Engineer: The target is a response regulator receiver protein from Desulfonatronospira, possibly just one domain of it.

Target sequence: MNQDAIPNENASVEPDLFPPGSRACFIFTHEKGLTEKLVTIFESQGYYTATADDPGQGVAKLRLNRYDVAVVQHNSSNASMFEEINSWPGNTRRAMNLIVLGGEAPSMHQSQSLVLGANFYLNIDDSDNLEELIMQCLRGYQLYYHPWHKVLEEMND

Starting 85-residue minibinder: MKFTIDEEDYIEFLKKLYKLLKKYNDEDKVIPFIPAGNNYMAAEKYEELGLYILSVKDSETGEYTVEIFDDEEEWYKAIEEVLGD

Backbone model:
Amino acid sequence: MNQDAIPNENASVEPDLFPPGSRACFIFTHEKGLTEKLVTIFESQGYYTATADDPGQGVAKLRLNRYDVAVVQHNSSNASMFEEINSWPGNTRRAMNLIVLGGEAPSMHQSQSLVLGANFYLNIDDSDNLEELIMQCLRGYQLYYHPWHKVLEEMND
Amino acid sequence: MKFTIDEEDYIEFLKKLYKLLKKYNDEDKVIPFIPAGNNYMAAEKYEELGLYILSVKDSETGEYTVEIFDDEEEWYKAIEEVLGD
Repeated sequence: MNQDAIPNENASVEPDLFPPGSRACFIFTHEKGLTEKLVTIFESQGYYTATADDPGQGVAKLRLNRYDVAVVQHNSSNASMFEEINSWPGNTRRAMNLIVLGGEAPSMHQSQSLVLGANFYLNIDDSDNLEELIMQCLRGYQLYYHPWHKVLEEMND
Repeated sequence: MKFTIDEEDYIEFLKKLYKLLKKYNDEDKVIPFIPAGNNYMAAEKYEELGLYILSVKDSETGEYTVEIFDDEEEWYKAIEEVLGD
């Protein structure tokens, strides 16, 4: 948890400012090249992107902002981001498509998604097909949650 | 309780659930939408109401199979059965 320590400068914990009605994607990986590739993929799809330098900054950004998609590479050093996301109330959690990158199981692995509380699990070794796999994750999320989105639209009073 | 319904009826079910949650100010916890073979799953727990719901969308038919539990352990077992492990 960010303890509001003064040495942690405002820029790393400030809310991301996105235009109203825009789509936003949070990206955290352990490799600069992979992060840049994901930024390119999501920006090409019309998303504004946000990144984090470390898991603590990631937790702070996840608390401050509402992202439509999060792509988070998992390892033992960043359990705190998953703990944060998995603490969310259902309406908040349903609104974000969580795609986890890892090396422990094949892409679209069901049990790894469940263990991590993720919508989808992608194997990092599939990076050559990453854009296609990301598109599958975005479509699958929309196909399932369409009824909930419709209910929220109709019940917005 | 377990039933299979089309998307239109599933939306009506969700509307009733949403009104109930709002009436009791209950914030659910959710196991997110997870691919389950050729099907998609969401599991939701409503601690204040003592309700546990498992919804599975069949990707071929588009129908939702909804199972409602009052026991958390039975709910987790049903989730594991959908995952096949």

Where is the site?

Analyst: It spans the target's helical stretch from Gly140 to Met155, a patch from Gln110 to Phe120, and the region around Gly90 and Arg94. All structures and outcomes here are computed predictions, with no laboratory measurement behind them.

Engineer: The binder's Lys57 hydrogen-bonds to the backbone of target Leu143 and lies against Tyr144. What does K57A do?

Analyst: Predicted binding is weaker, so the starting design remains the parent. Alanine keeps no steady contact, probably because it lacks both lysine's reach and its hydrogen-bonding tip.

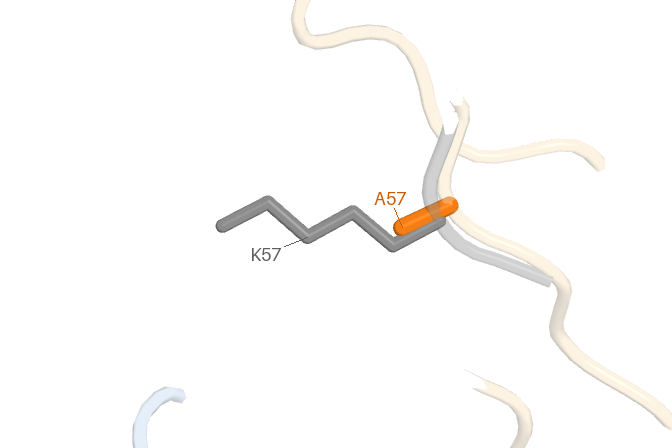
K57A, with the old binder overlaid on the new pose, the old side chain gray and the new orange; target residues, blue in close-ups, are too distant to appear. These views use one predicted model apiece and draw its polar contacts as dashes; the text follows the consensus of the predictions, so the two can differ.

Engineer: What about A42L/I79W? Ala42 rests on the target's Tyr144, and Ile79 on its Leu114.

Analyst: The pair is predicted to destabilize the complex and is dropped. Both larger residues keep the same partners, while binder Phe33 loses its backbone hydrogen bond to target Asn119. The bulk may shift the fit, but neither swap can be singled out.

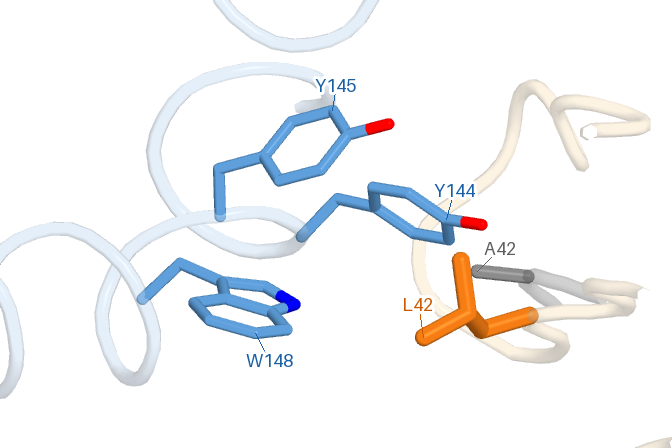
A42L with target Tyr144, Tyr145 and Trp148.

Engineer: Binder Glu44 forms a salt bridge with target Arg94. How does E44Q fare?

Analyst: It has weaker predicted binding than the parent. Glutamine only grazes the target's Arg94 and Trp148. It is similar in size but neutral, so the lost charge pairing is the likely cost.

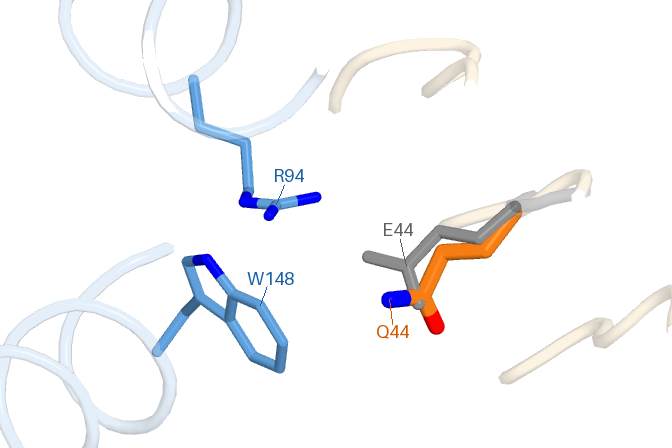
E44Q with target Arg94 and Trp148.

Engineer: In L14K/P32I, Leu14 starts against the target's Pro147, Trp148 and Val151, and Pro32 against its Arg93, Gly117 and Ala118. What happens?

Analyst: Predicted binding is far weaker, and both swaps are discarded. Lysine retains only Trp148, isoleucine moves to target Leu114, and binder Phe33 loses its backbone hydrogen bonds. A charge on a hydrophobic patch and a loop deprived of proline's rigidity could each contribute.

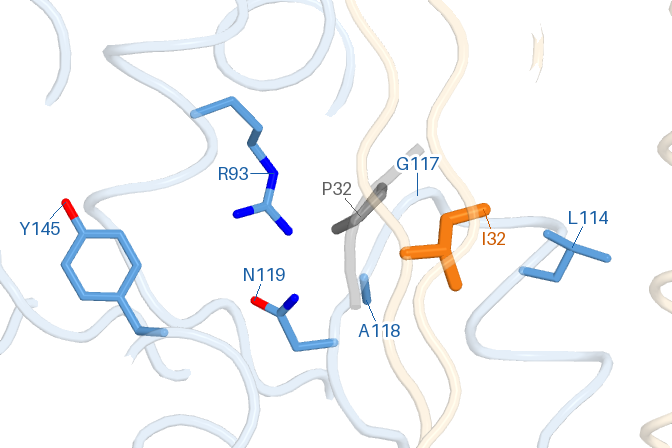
P32I with target Arg93, Leu114, Gly117, Ala118, Asn119 and Tyr145.

Engineer: And A42W/S55T? Ala42 sits on target Tyr144, which Ser55 only brushes.

Analyst: This mutant is predicted to stabilize the complex and becomes the parent. Tryptophan covers the target's Leu143 as well as Tyr144, and binder Tyr40 also reaches Leu143. Threonine has no steady contact. Wider hydrophobic coverage may help, though the swaps' effects aren't separated.

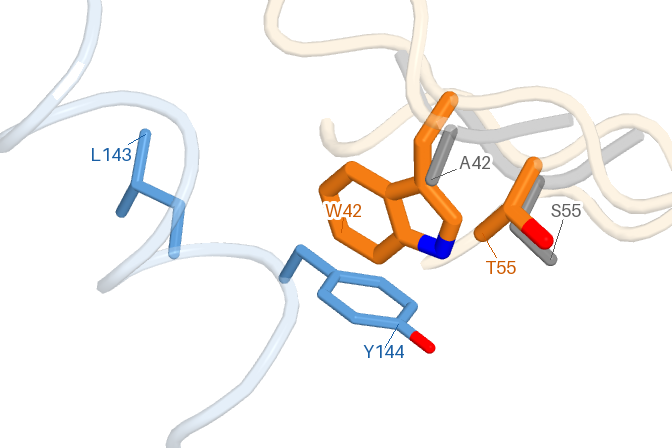
A42W/S55T with target Leu143 and Tyr144, the old binder overlaid on the new pose.

Engineer: In this parent, Ile11 touches target Pro147 and Lys150, while Ile79 has no consistent partner. What comes of I11V/I79V?

Analyst: Predicted binding weakens, so the parent stays. Val11 keeps Pro147 but loses Lys150, and Val79 skims target Leu114. Shorter side chains may pack less fully, though either swap could be responsible.

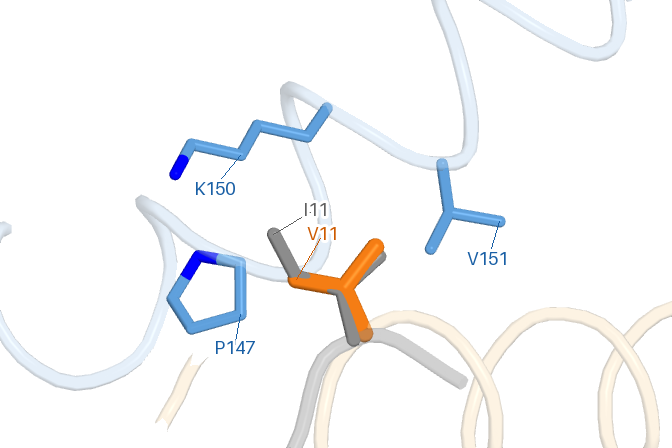
I11V with target Pro147, Lys150 and Val151.

Engineer: Take W42G/L83V. Trp42 covers the target's Leu143 and Tyr144, and Leu83 meets its Gln110.

Analyst: Predicted binding is stronger, and both swaps carry forward. Gly42 makes a backbone hydrogen bond to Tyr144. Val83 makes one to Gln110 and nestles against that residue and target Ser111. Binder Tyr10 also gains a hydrogen bond to target Trp148. Smaller residues may let the backbones approach, but the credit belongs to the pair.

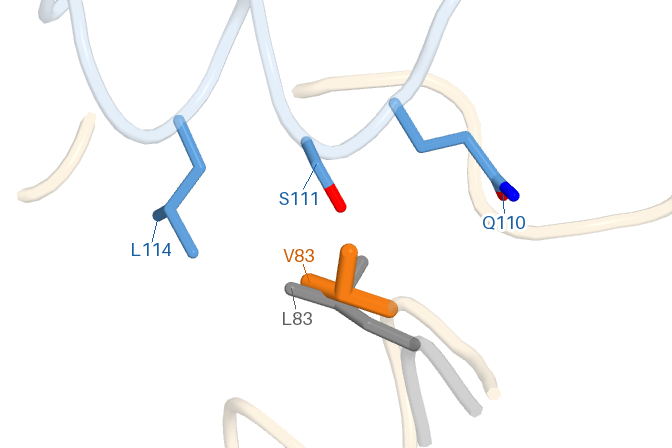
L83V with target Gln110, Ser111 and Leu114, the old binder overlaid on the new pose.

Engineer: The binder's Phe33 contacts target Asn119, Phe120, Gly140, Tyr141, Tyr144 and Tyr145, with backbone hydrogen bonds to Asn119 and Tyr145. What does F33A do?

Analyst: It is predicted to stabilize the complex, making it the new parent. Alanine preserves those hydrogen bonds and still touches Tyr144 and Tyr145, while binder Tyr40 now reaches Phe120. The backbone seems to be what matters here, and the ring may have been crowding the site.

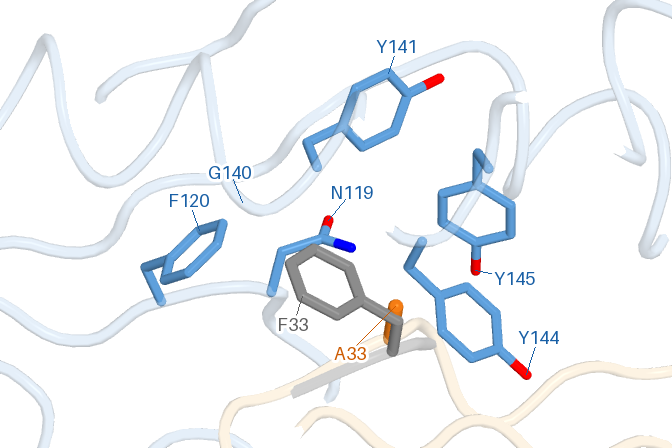
F33A with target Asn119, Phe120, Gly140, Tyr141, Tyr144 and Tyr145.

Engineer: Binder Tyr64 leans on target Pro147. How about Y64W?

Analyst: Predicted binding is about the same, and the swap isn't kept. Tryptophan adds target Tyr144, but binder Lys57 loses its hold on Leu143 and Tyr144. The gain and loss may cancel.

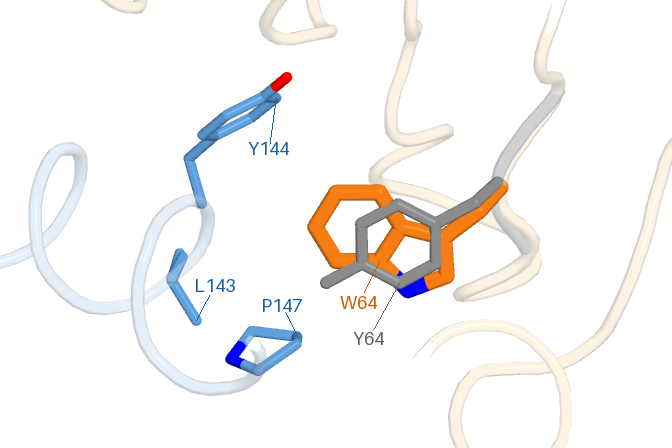
Y64W with target Leu143, Tyr144 and Pro147.

Engineer: What of A36V, where the alanine hardly reaches target Gln110?

Analyst: The parent stands, with predicted binding essentially unchanged. Valine settles against Gln110, while binder Ile31 loses target Leu114. A little more nonpolar surface beside a polar residue apparently offers no net benefit.

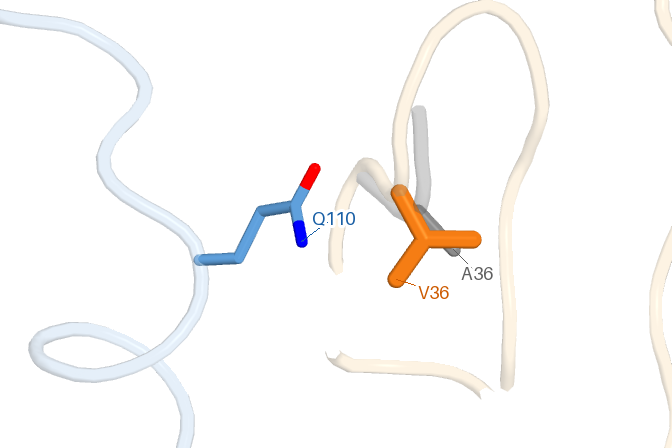
A36V with target Gln110.

Engineer: Binder Pro32 lies against the target's Arg93, Gly117 and Ala118. What does P32Q do?

Analyst: That swap is predicted to destabilize the complex and is left behind. Glutamine keeps Arg93, trades Ala118 for Asn119 and hydrogen-bonds to Gly117's backbone. The new bond presumably can't make up for proline's compact fit and its restraint on the loop.

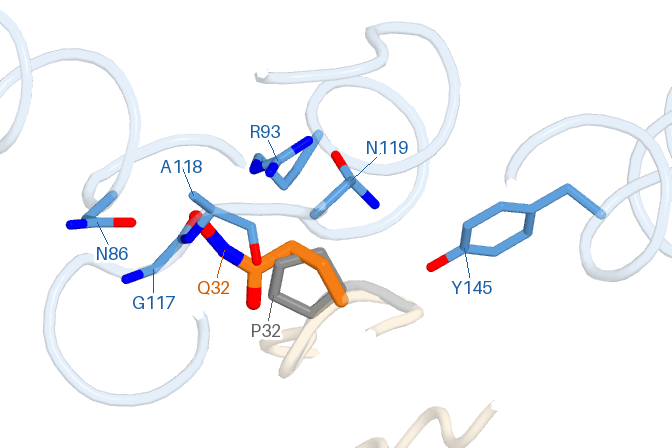
P32Q with target Asn86, Arg93, Gly117, Ala118, Asn119 and Tyr145.

Engineer: Ser59, in a binder loop, has no lasting contact with the target. And S59P?

Analyst: It makes no clear difference to predicted binding, so serine stays. Proline just brushes target Leu143, probably too peripherally to matter.

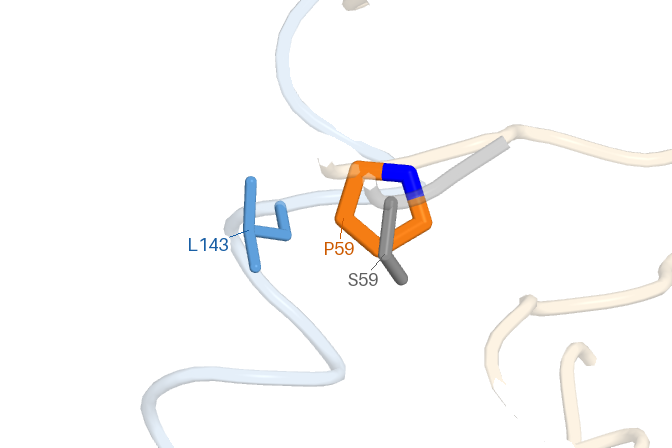
S59P with target Leu143.

Engineer: Ile79 touches target Leu114 in the current parent. How does I79M compare?

Analyst: Predicted binding holds about level, and the parent is retained. Methionine finds no steady partner, and binder Ile31 also slips off Leu114. This suggests those particular contacts contribute little.

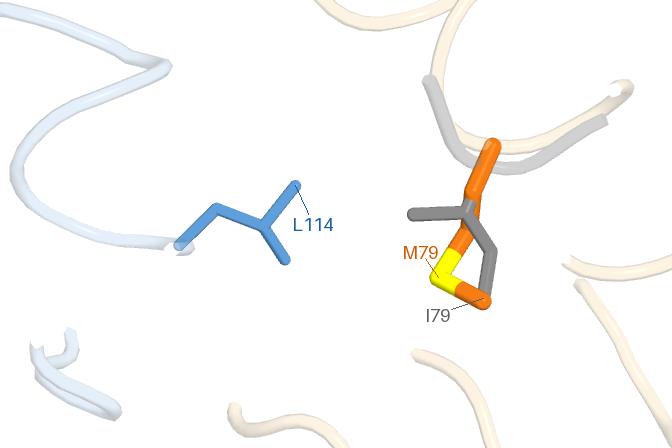
I79M with target Leu114.

Engineer: Consider P32I/A36Q. Pro32 meets target Arg93, Gly117 and Ala118, and Ala36 grazes Gln110.

Analyst: Weaker predicted binding rules this mutant out. Gln36 rests on Gln110, Ile32 exchanges Arg93 for Asn119, and binder Ala33 loses its backbone hydrogen bonds. The neighbouring position lost them in the earlier P32I mutant too, hinting that isoleucine distorts the loop, although it never appears alone.

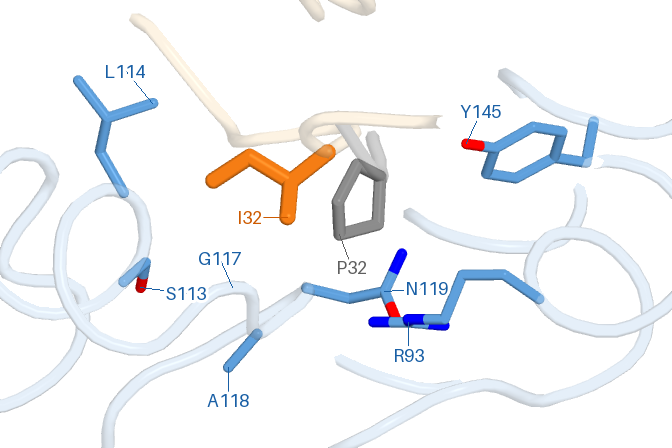
P32I with target Arg93, Ser113, Leu114, Gly117, Ala118, Asn119 and Tyr145.

Engineer: What about A33H/I34R? Ala33 touches target Tyr144 and Tyr145 and bonds through its backbone to Asn119 and Tyr145. Ile34 lies on the target's Ser113, Leu114 and Asn119.

Analyst: Together they are predicted to destabilize the complex, so neither is kept. Histidine fills phenylalanine's former space and adds hydrogen bonds to target Asn119 and Gly140, while arginine bonds to Ser113 and Ala118. However, binder Pro32 loses Gly117 and Ala118. Crowding or the cost of burying polar groups may outweigh the new bonds.

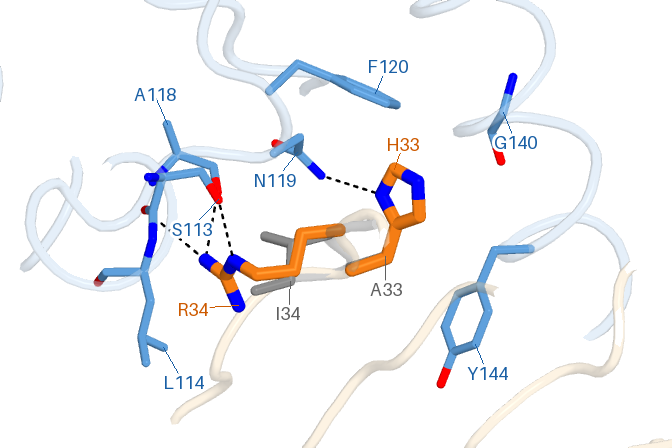
A33H/I34R with target Ser113, Leu114, Ala118, Asn119, Phe120, Gly140 and Tyr144.

Engineer: Which design comes out best overall?

Analyst: The one carrying F33A/A42G/S55T/L83V. Its predicted binding is far stronger than the starting design's, and its interface is modelled with confidence.

Final sequence: MKFTIDEEDYIEFLKKLYKLLKKYNDEDKVIPAIPAGNNYMGAEKYEELGLYILTVKDSETGEYTVEIFDDEEEWYKAIEEVVGD

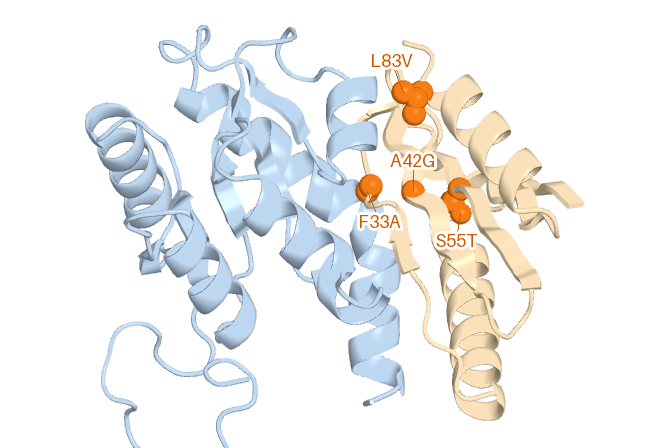
The whole final complex, with the target pale blue, the binder pale orange and side chains that differ from the start as orange spheres.

Engineer: So what does this target want from a binder?

Analyst: The predictions favor a hydrophobic helix face, including binder Ile11, Leu14 and Tyr18, over the target's Pro147, Trp148, Val151 and Leu152. They favor proline at binder position 32 and alanine at 33, whose backbone bonds to target Asn119 and Tyr145, followed by hydrophobic Ile34 on target Leu114.

Binder Lys57 supplies a long hydrogen-bond donor for the backbone of target Leu143. Glutamate is preferred to glutamine at binder position 44, although in the final model Asp28 makes the salt bridge to target Arg94. Gly42 and Val83 are favored as a pair, but tryptophan also features in a gain at 42, so no simple size rule holds there.

The predictions argue against replacing binder Pro32, shortening Lys57 or restoring a ring at 33, and more tentatively against a charge at 14 or 34. Added contacts alone don't ensure stronger predicted binding.